# Tuning a nanobody against a CRISPR-associated protein

The target, a CRISPR-associated protein from Desulfobacteraceae: MKKLYLMFNHTLQPEQKAWADDHFGPCRVIEMPDHLKASWGQIPSDCETLFSRLAPFRDWLDQYGKANDLVLIQGDFGATYLMVAHAVEKGLVPVYATTERKALETRMPDGTVKMEHQFRFCRFRKYGE

The starting nanobody: QVQLVETGGGLVQPGGSLKLSCAASGSGSRLGFVGWYRQAPGKQRELVATMSGRGYTNSEDSVKGRFTISRDNAKNTVYLQMNSLKPEDTAVYYCNALLESDPFPDYWGQGTQVTVSS

Every structure and binding effect here is computed, not measured. Residues are numbered sequentially along each chain, not by an antibody scheme.

The site centers on a target helix carrying acidic Asp59 and Asp62, polar Gln63, and aromatic Trp60 and Tyr64. Nearby lie the target's Arg28, Ile30, Pro33 and His35. The nanobody starts with CDR2 against the acidic residues, while CDR3 reaches from the aromatics to Arg28.

## 1. S52K, L99Q and D102V

The prediction for S52K, L99Q and D102V is severely impaired binding relative to the start. No reliable complex emerges, so explanations are inferences from the old contacts. Valine cannot keep binder Asp102's salt bridge to target Arg28, and lysine may be too long for the spot beside target Asp59.

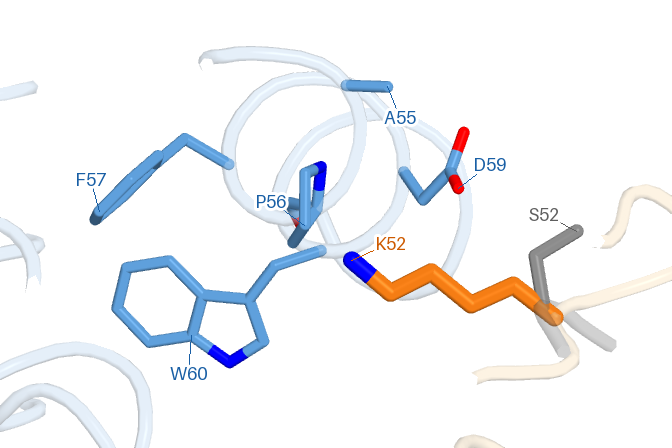
S52K overlaid on the earlier pose near target Pro56, Asp59 and Trp60, with the old side chain gray, the new one orange and target residues blue. Only one of the repeated predictions is pictured each time, with dashes for its possible hydrogen bonds; the text goes by what most predictions agree on, which may be fewer bonds.

## 2. S52E, L98N and P103I

The S52E, L98N, P103I mutant is predicted to bind far worse than the start, with no dependable placement. Glutamate may repel target Asp59, asparagine removes a hydrophobic contact with target Pro33 and Tyr64, and isoleucine replaces a rigid proline nestled against target Tyr5, Ile30 and Tyr64. Any of these could contribute.

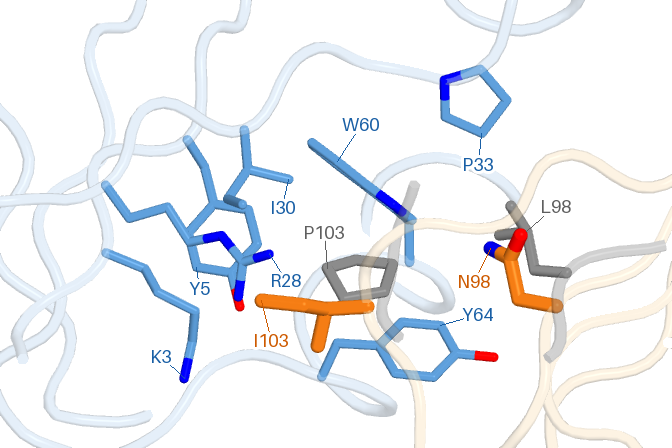
P103I and L98N with target residues including Ile30, Pro33, Trp60 and Tyr64.

## 3. F33T and S101T

Following F33T and S101T, computed affinity falls far below that of the start, and the pose is uncertain. Binder Phe33 rests against target His35, Pro56 and Asp59, whereas Ser101 only grazes target Tyr64. Losing the large ring seems the likelier cause, though neither mutation is tested alone.

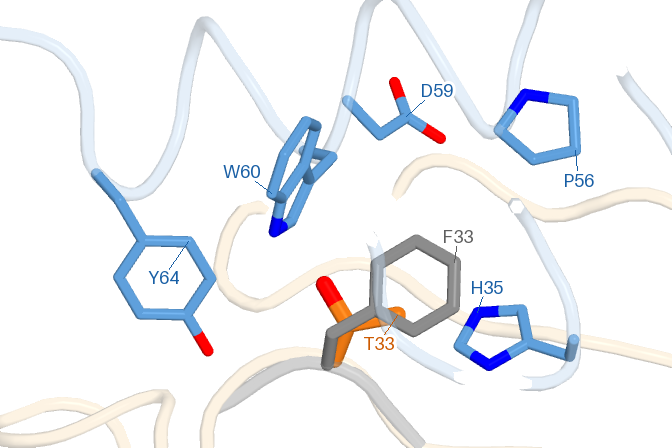
F33T overlaid on the earlier pose near target His35, Pro56 and Asp59.

## 4. G32S, E100W and P103G

The binder takes on G32S, E100W and P103G, and a large predicted impairment follows. The complex is unresolved. Binder Glu100 holds target Gln63 through a backbone hydrogen bond, which tryptophan could in principle keep. Glycine at 103, however, gives up proline's hydrophobic surface and may loosen CDR3. The start remains the best design so far.

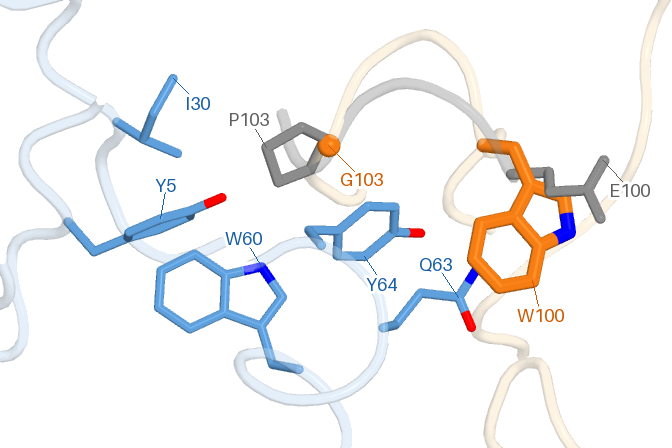
P103G and E100W overlaid on the earlier pose near target Ile30, Trp60, Gln63 and Tyr64.

## 5. L99E

For L99E, the model reports greatly improved binding, making this the best design so far. The contacts do not explain the gain. Binder residue 99 keeps its backbone hydrogen bond to target Tyr64 and adds nothing new, while Phe33 loses its packing against target Pro56 and Asp59.

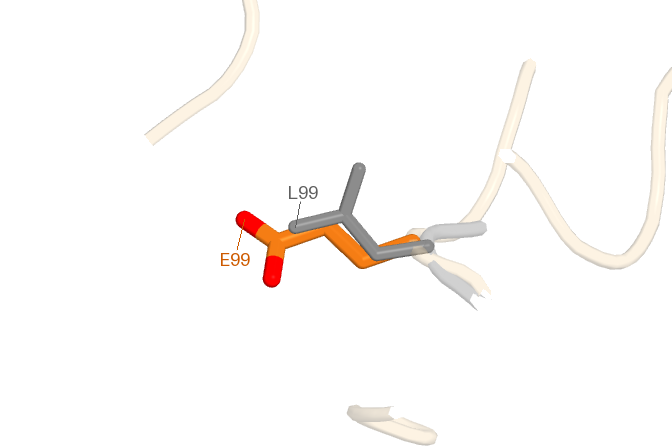
L99E, with no target residue near enough to be drawn.

## 6. L98H

The L98H mutant is expected to bind far worse than the L99E design and is dropped. Binder Leu98 sits against target Pro33, His35 and Tyr64. A more polar, rigid histidine may fit poorly in this version of the loop, but there is no trustworthy structure to check.

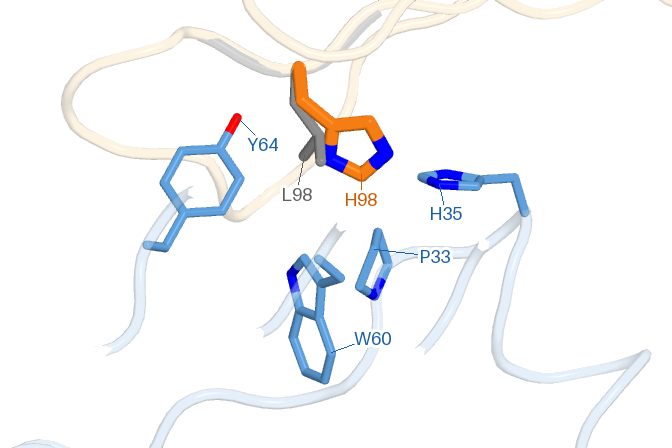
L98H overlaid on the earlier pose among target Pro33, His35, Trp60 and Tyr64.

## 7. G32A and G53S

With G32A and G53S, predicted affinity increases over the L99E design, and both mutations carry forward. Binder Gly32 only brushes target Tyr64, but its replacement alanine packs against Gln63. Binder Ser53 makes marginal contact with target Asp59 and Gln63.

The nanobody also shifts. Its Phe33 leaves target His35 for Asp59, Trp60 and Tyr64, while Pro103 loses its packing and backbone hydrogen bond with Trp60. The new aromatic packing may account for the gain, though neither mutation can claim it alone.

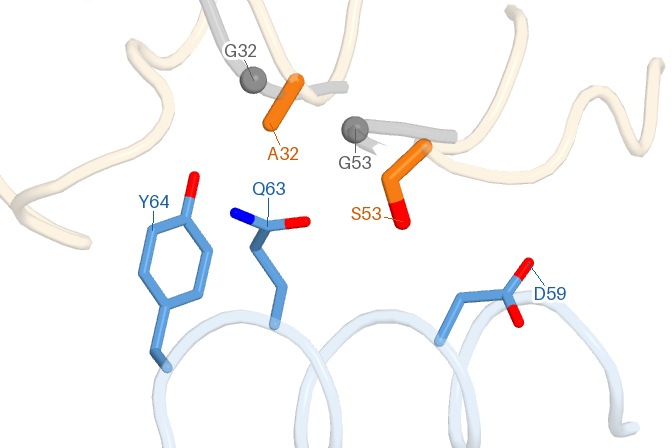
G32A and G53S beside target Asp59, Gln63 and Tyr64.

## 8. A32G, S101D and F104A

Next come A32G, S101D and F104A, and modelled binding deteriorates sharply from the best design so far. No clear pose results. Glycine removes the methyl group that meets target Gln63, and aspartate adds charge to an already acidic CDR3. Binder Phe104 has a backbone hydrogen bond with target Arg28, which its ring may help position.

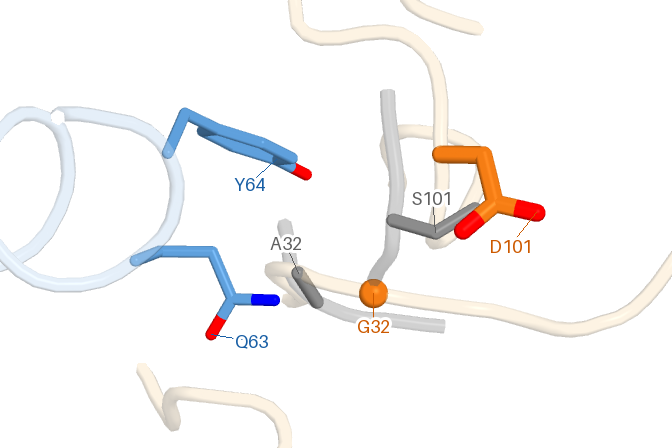
A32G and S101D with target Gln63 and Tyr64.

## 9. L98Y and S101D

The calculation for L98Y and S101D returns much weaker binding, without a credible complex. Tyrosine may crowd target Pro33 and Tyr64, where leucine fits. Aspartate makes binder residues 99 to 102 uniformly acidic, which could distort the loop.

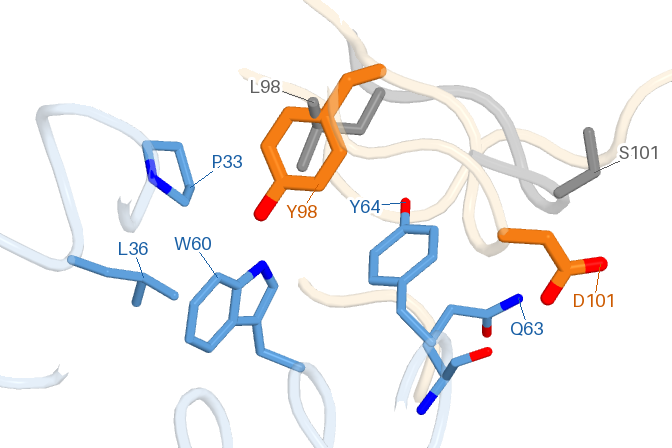
L98Y and S101D overlaid on the earlier pose near target Pro33, Trp60 and Tyr64.

## 10. A32T, S52N and S53N

The A32T, S52N, S53N mutant binds far worse in the prediction, and its placement is unclear. Each mutation enlarges a small residue facing the target helix. Binder Ser52 lies against target Pro56 and hydrogen-bonds to Asp59, and Ala32 meets target Gln63, so there may be little spare room.

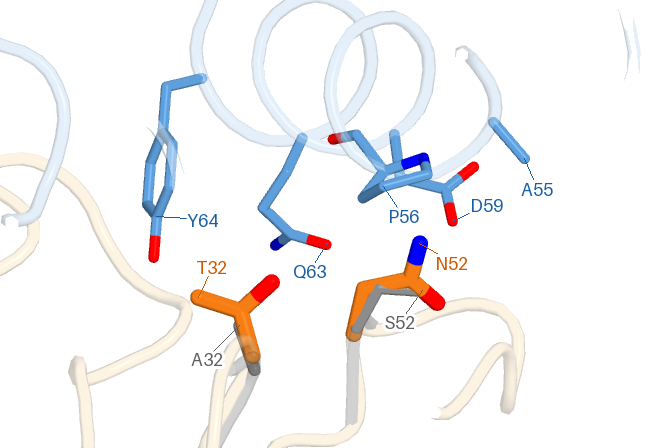
S52N and A32T overlaid on the earlier pose near target Pro56, Asp59 and Gln63.

## 11. L98H

After L98H, now in the design carrying Ala32, Ser53 and Glu99, expected affinity decreases steeply. Binder Leu98 contacts target Pro33 and Tyr64 here, and histidine again yields no convincing pose. The CDR1 and CDR2 changes are evidently not enough to accommodate it.

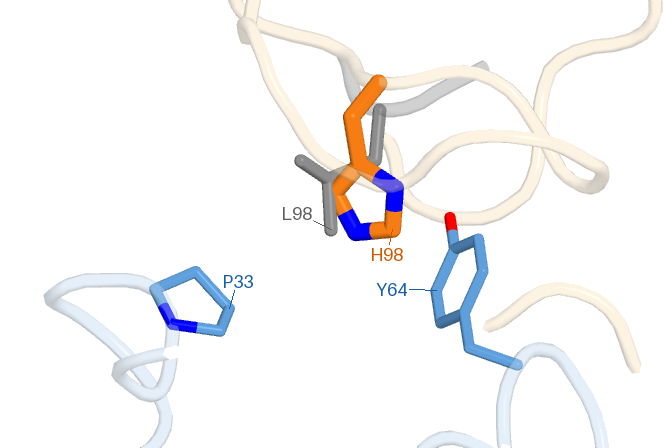
L98H overlaid on the earlier pose beside target Pro33 and Tyr64.

## 12. A32G, E100S and D102Y

The binder is changed by A32G, E100S and D102Y, bringing a large loss in predicted binding. The new arrangement is uncertain, but tyrosine lacks the charge to pair with target Arg28, and glycine gives up alanine's packing against target Gln63. Serine could in principle keep the backbone bond at binder position 100.

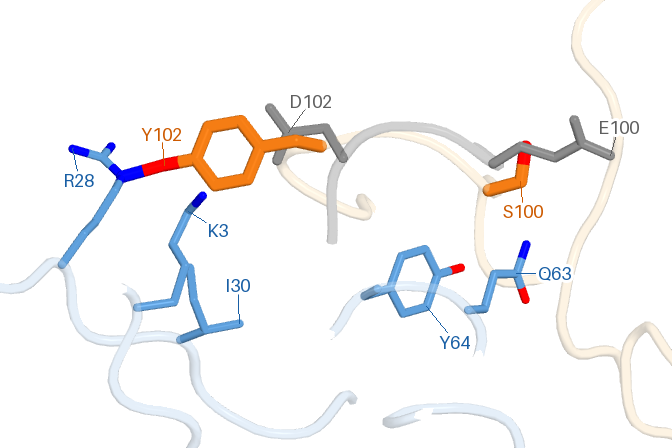
D102Y and E100S with target residues including Arg28, Ile30 and Gln63.

## 13. F33V, R54N and D102Y

Model output for F33V, R54N and D102Y shows heavily impaired binding and no settled pose. Valine probably cannot cover target Asp59, Trp60 and Tyr64 as phenylalanine does. The other mutations remove the salt bridges from binder Arg54 to target Asp59 and Asp62, and from binder Asp102 to target Arg28. Their individual costs are unknown.

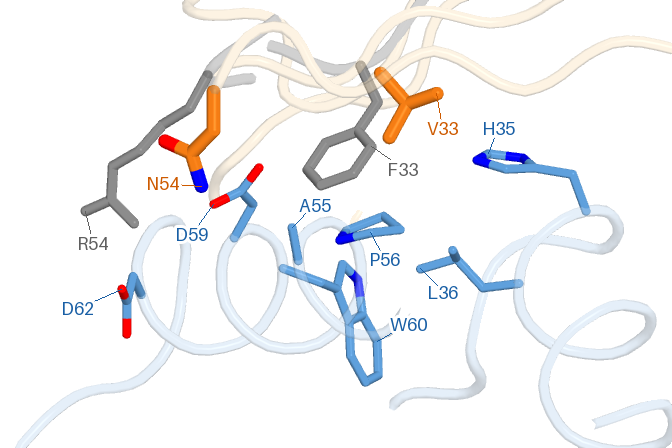
F33V and R54N overlaid on the earlier pose near target Asp59, Trp60 and Asp62.

## 14. L98H and E99L

The L98H, E99L mutant is predicted to bind about as well as the best design so far, mutant 7, which stays in place. Binder His98 keeps leucine's packing with target Pro33 but not Tyr64. Leu99 retains the backbone bond to Tyr64, and binder Phe104 gains contact with target Ile30 and Glu31.

This differs from mutant 11 only at position 99, so histidine is tolerated beside leucine but not glutamate, perhaps because the neighbors jointly shape the loop.

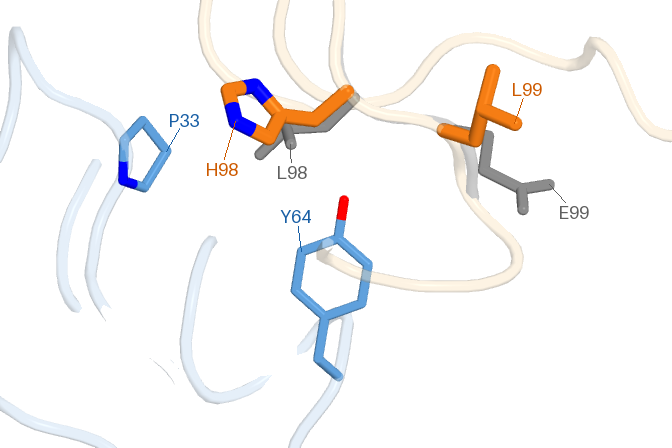
L98H and E99L beside target Pro33 and Tyr64.

## 15. N58I, L98H and E99L

Following N58I, L98H and E99L, computed affinity rises above that of mutant 7, and all three are kept. Comparison with mutant 14 credits N58I. Binder Asn58 has no lasting target contact, and isoleucine only skims His35, Leu36, Ser39 and Pro56, so the benefit may be partly indirect.

Binder Thr50 gains a hydrogen bond to target His35 as Leu47 loses its packing there. In CDR3, His98 lies against target Pro33 and Trp60, Pro103 regains Trp60, and Phe104 meets Ile30.

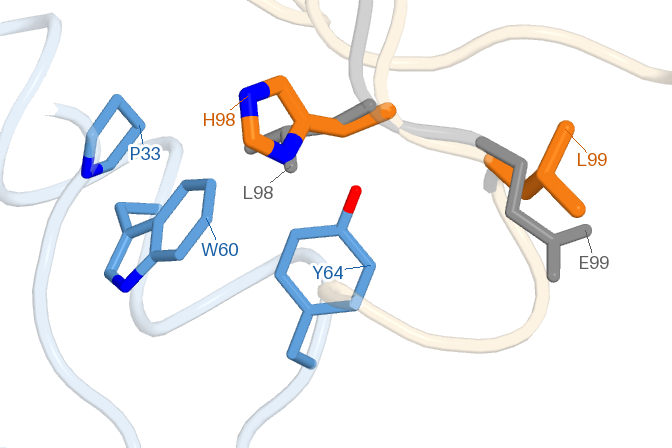
L98H and E99L with target Pro33, Trp60 and Tyr64.

## What this target wants

The best design overall is mutant 15: QVQLVETGGGLVQPGGSLKLSCAASGSGSRLAFVGWYRQAPGKQRELVATMSSRGYTISEDSVKGRFTISRDNAKNTVYLQMNSLKPEDTAVYYCNAHLESDPFPDYWGQGTQVTVSS

It differs from the start by G32A, G53S, N58I and L98H, and is predicted to bind far better.

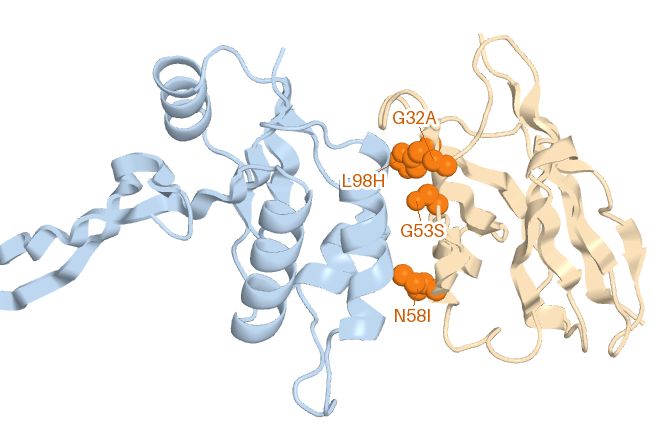
The final complex, with the target pale blue, the binder pale orange and side chains that differ from the start as orange spheres.

The predictions favor a hydrophobic center flanked by matched charges. Binder Phe33, Pro103 and Phe104 supply rings that cover target Ile30, Trp60 and Tyr64. On one side, positive binder Arg54 pairs with target Asp59 and Asp62; on the other, negative binder Asp102 pairs with target Arg28.

Along the helix, they favor small binder residues at 32, 52 and 53, with Ser52 bonding to target Asp59. Near target His35, the preferred design has a hydroxyl at 50 and hydrophobic isoleucine at 58. Binder positions 99 and 100 provide backbone bonds to target Tyr64 and Gln63. Positions 98 and 99 are best chosen together, as Leu98 with Glu99 or His98 with Leu99.

The predictions argue most directly against His98 beside Glu99. They also disfavor removing the central rings or salt bridges, enlarging the small helix-facing residues further, and adding an acid at 101, although those warnings rest on mutants with several changes at once.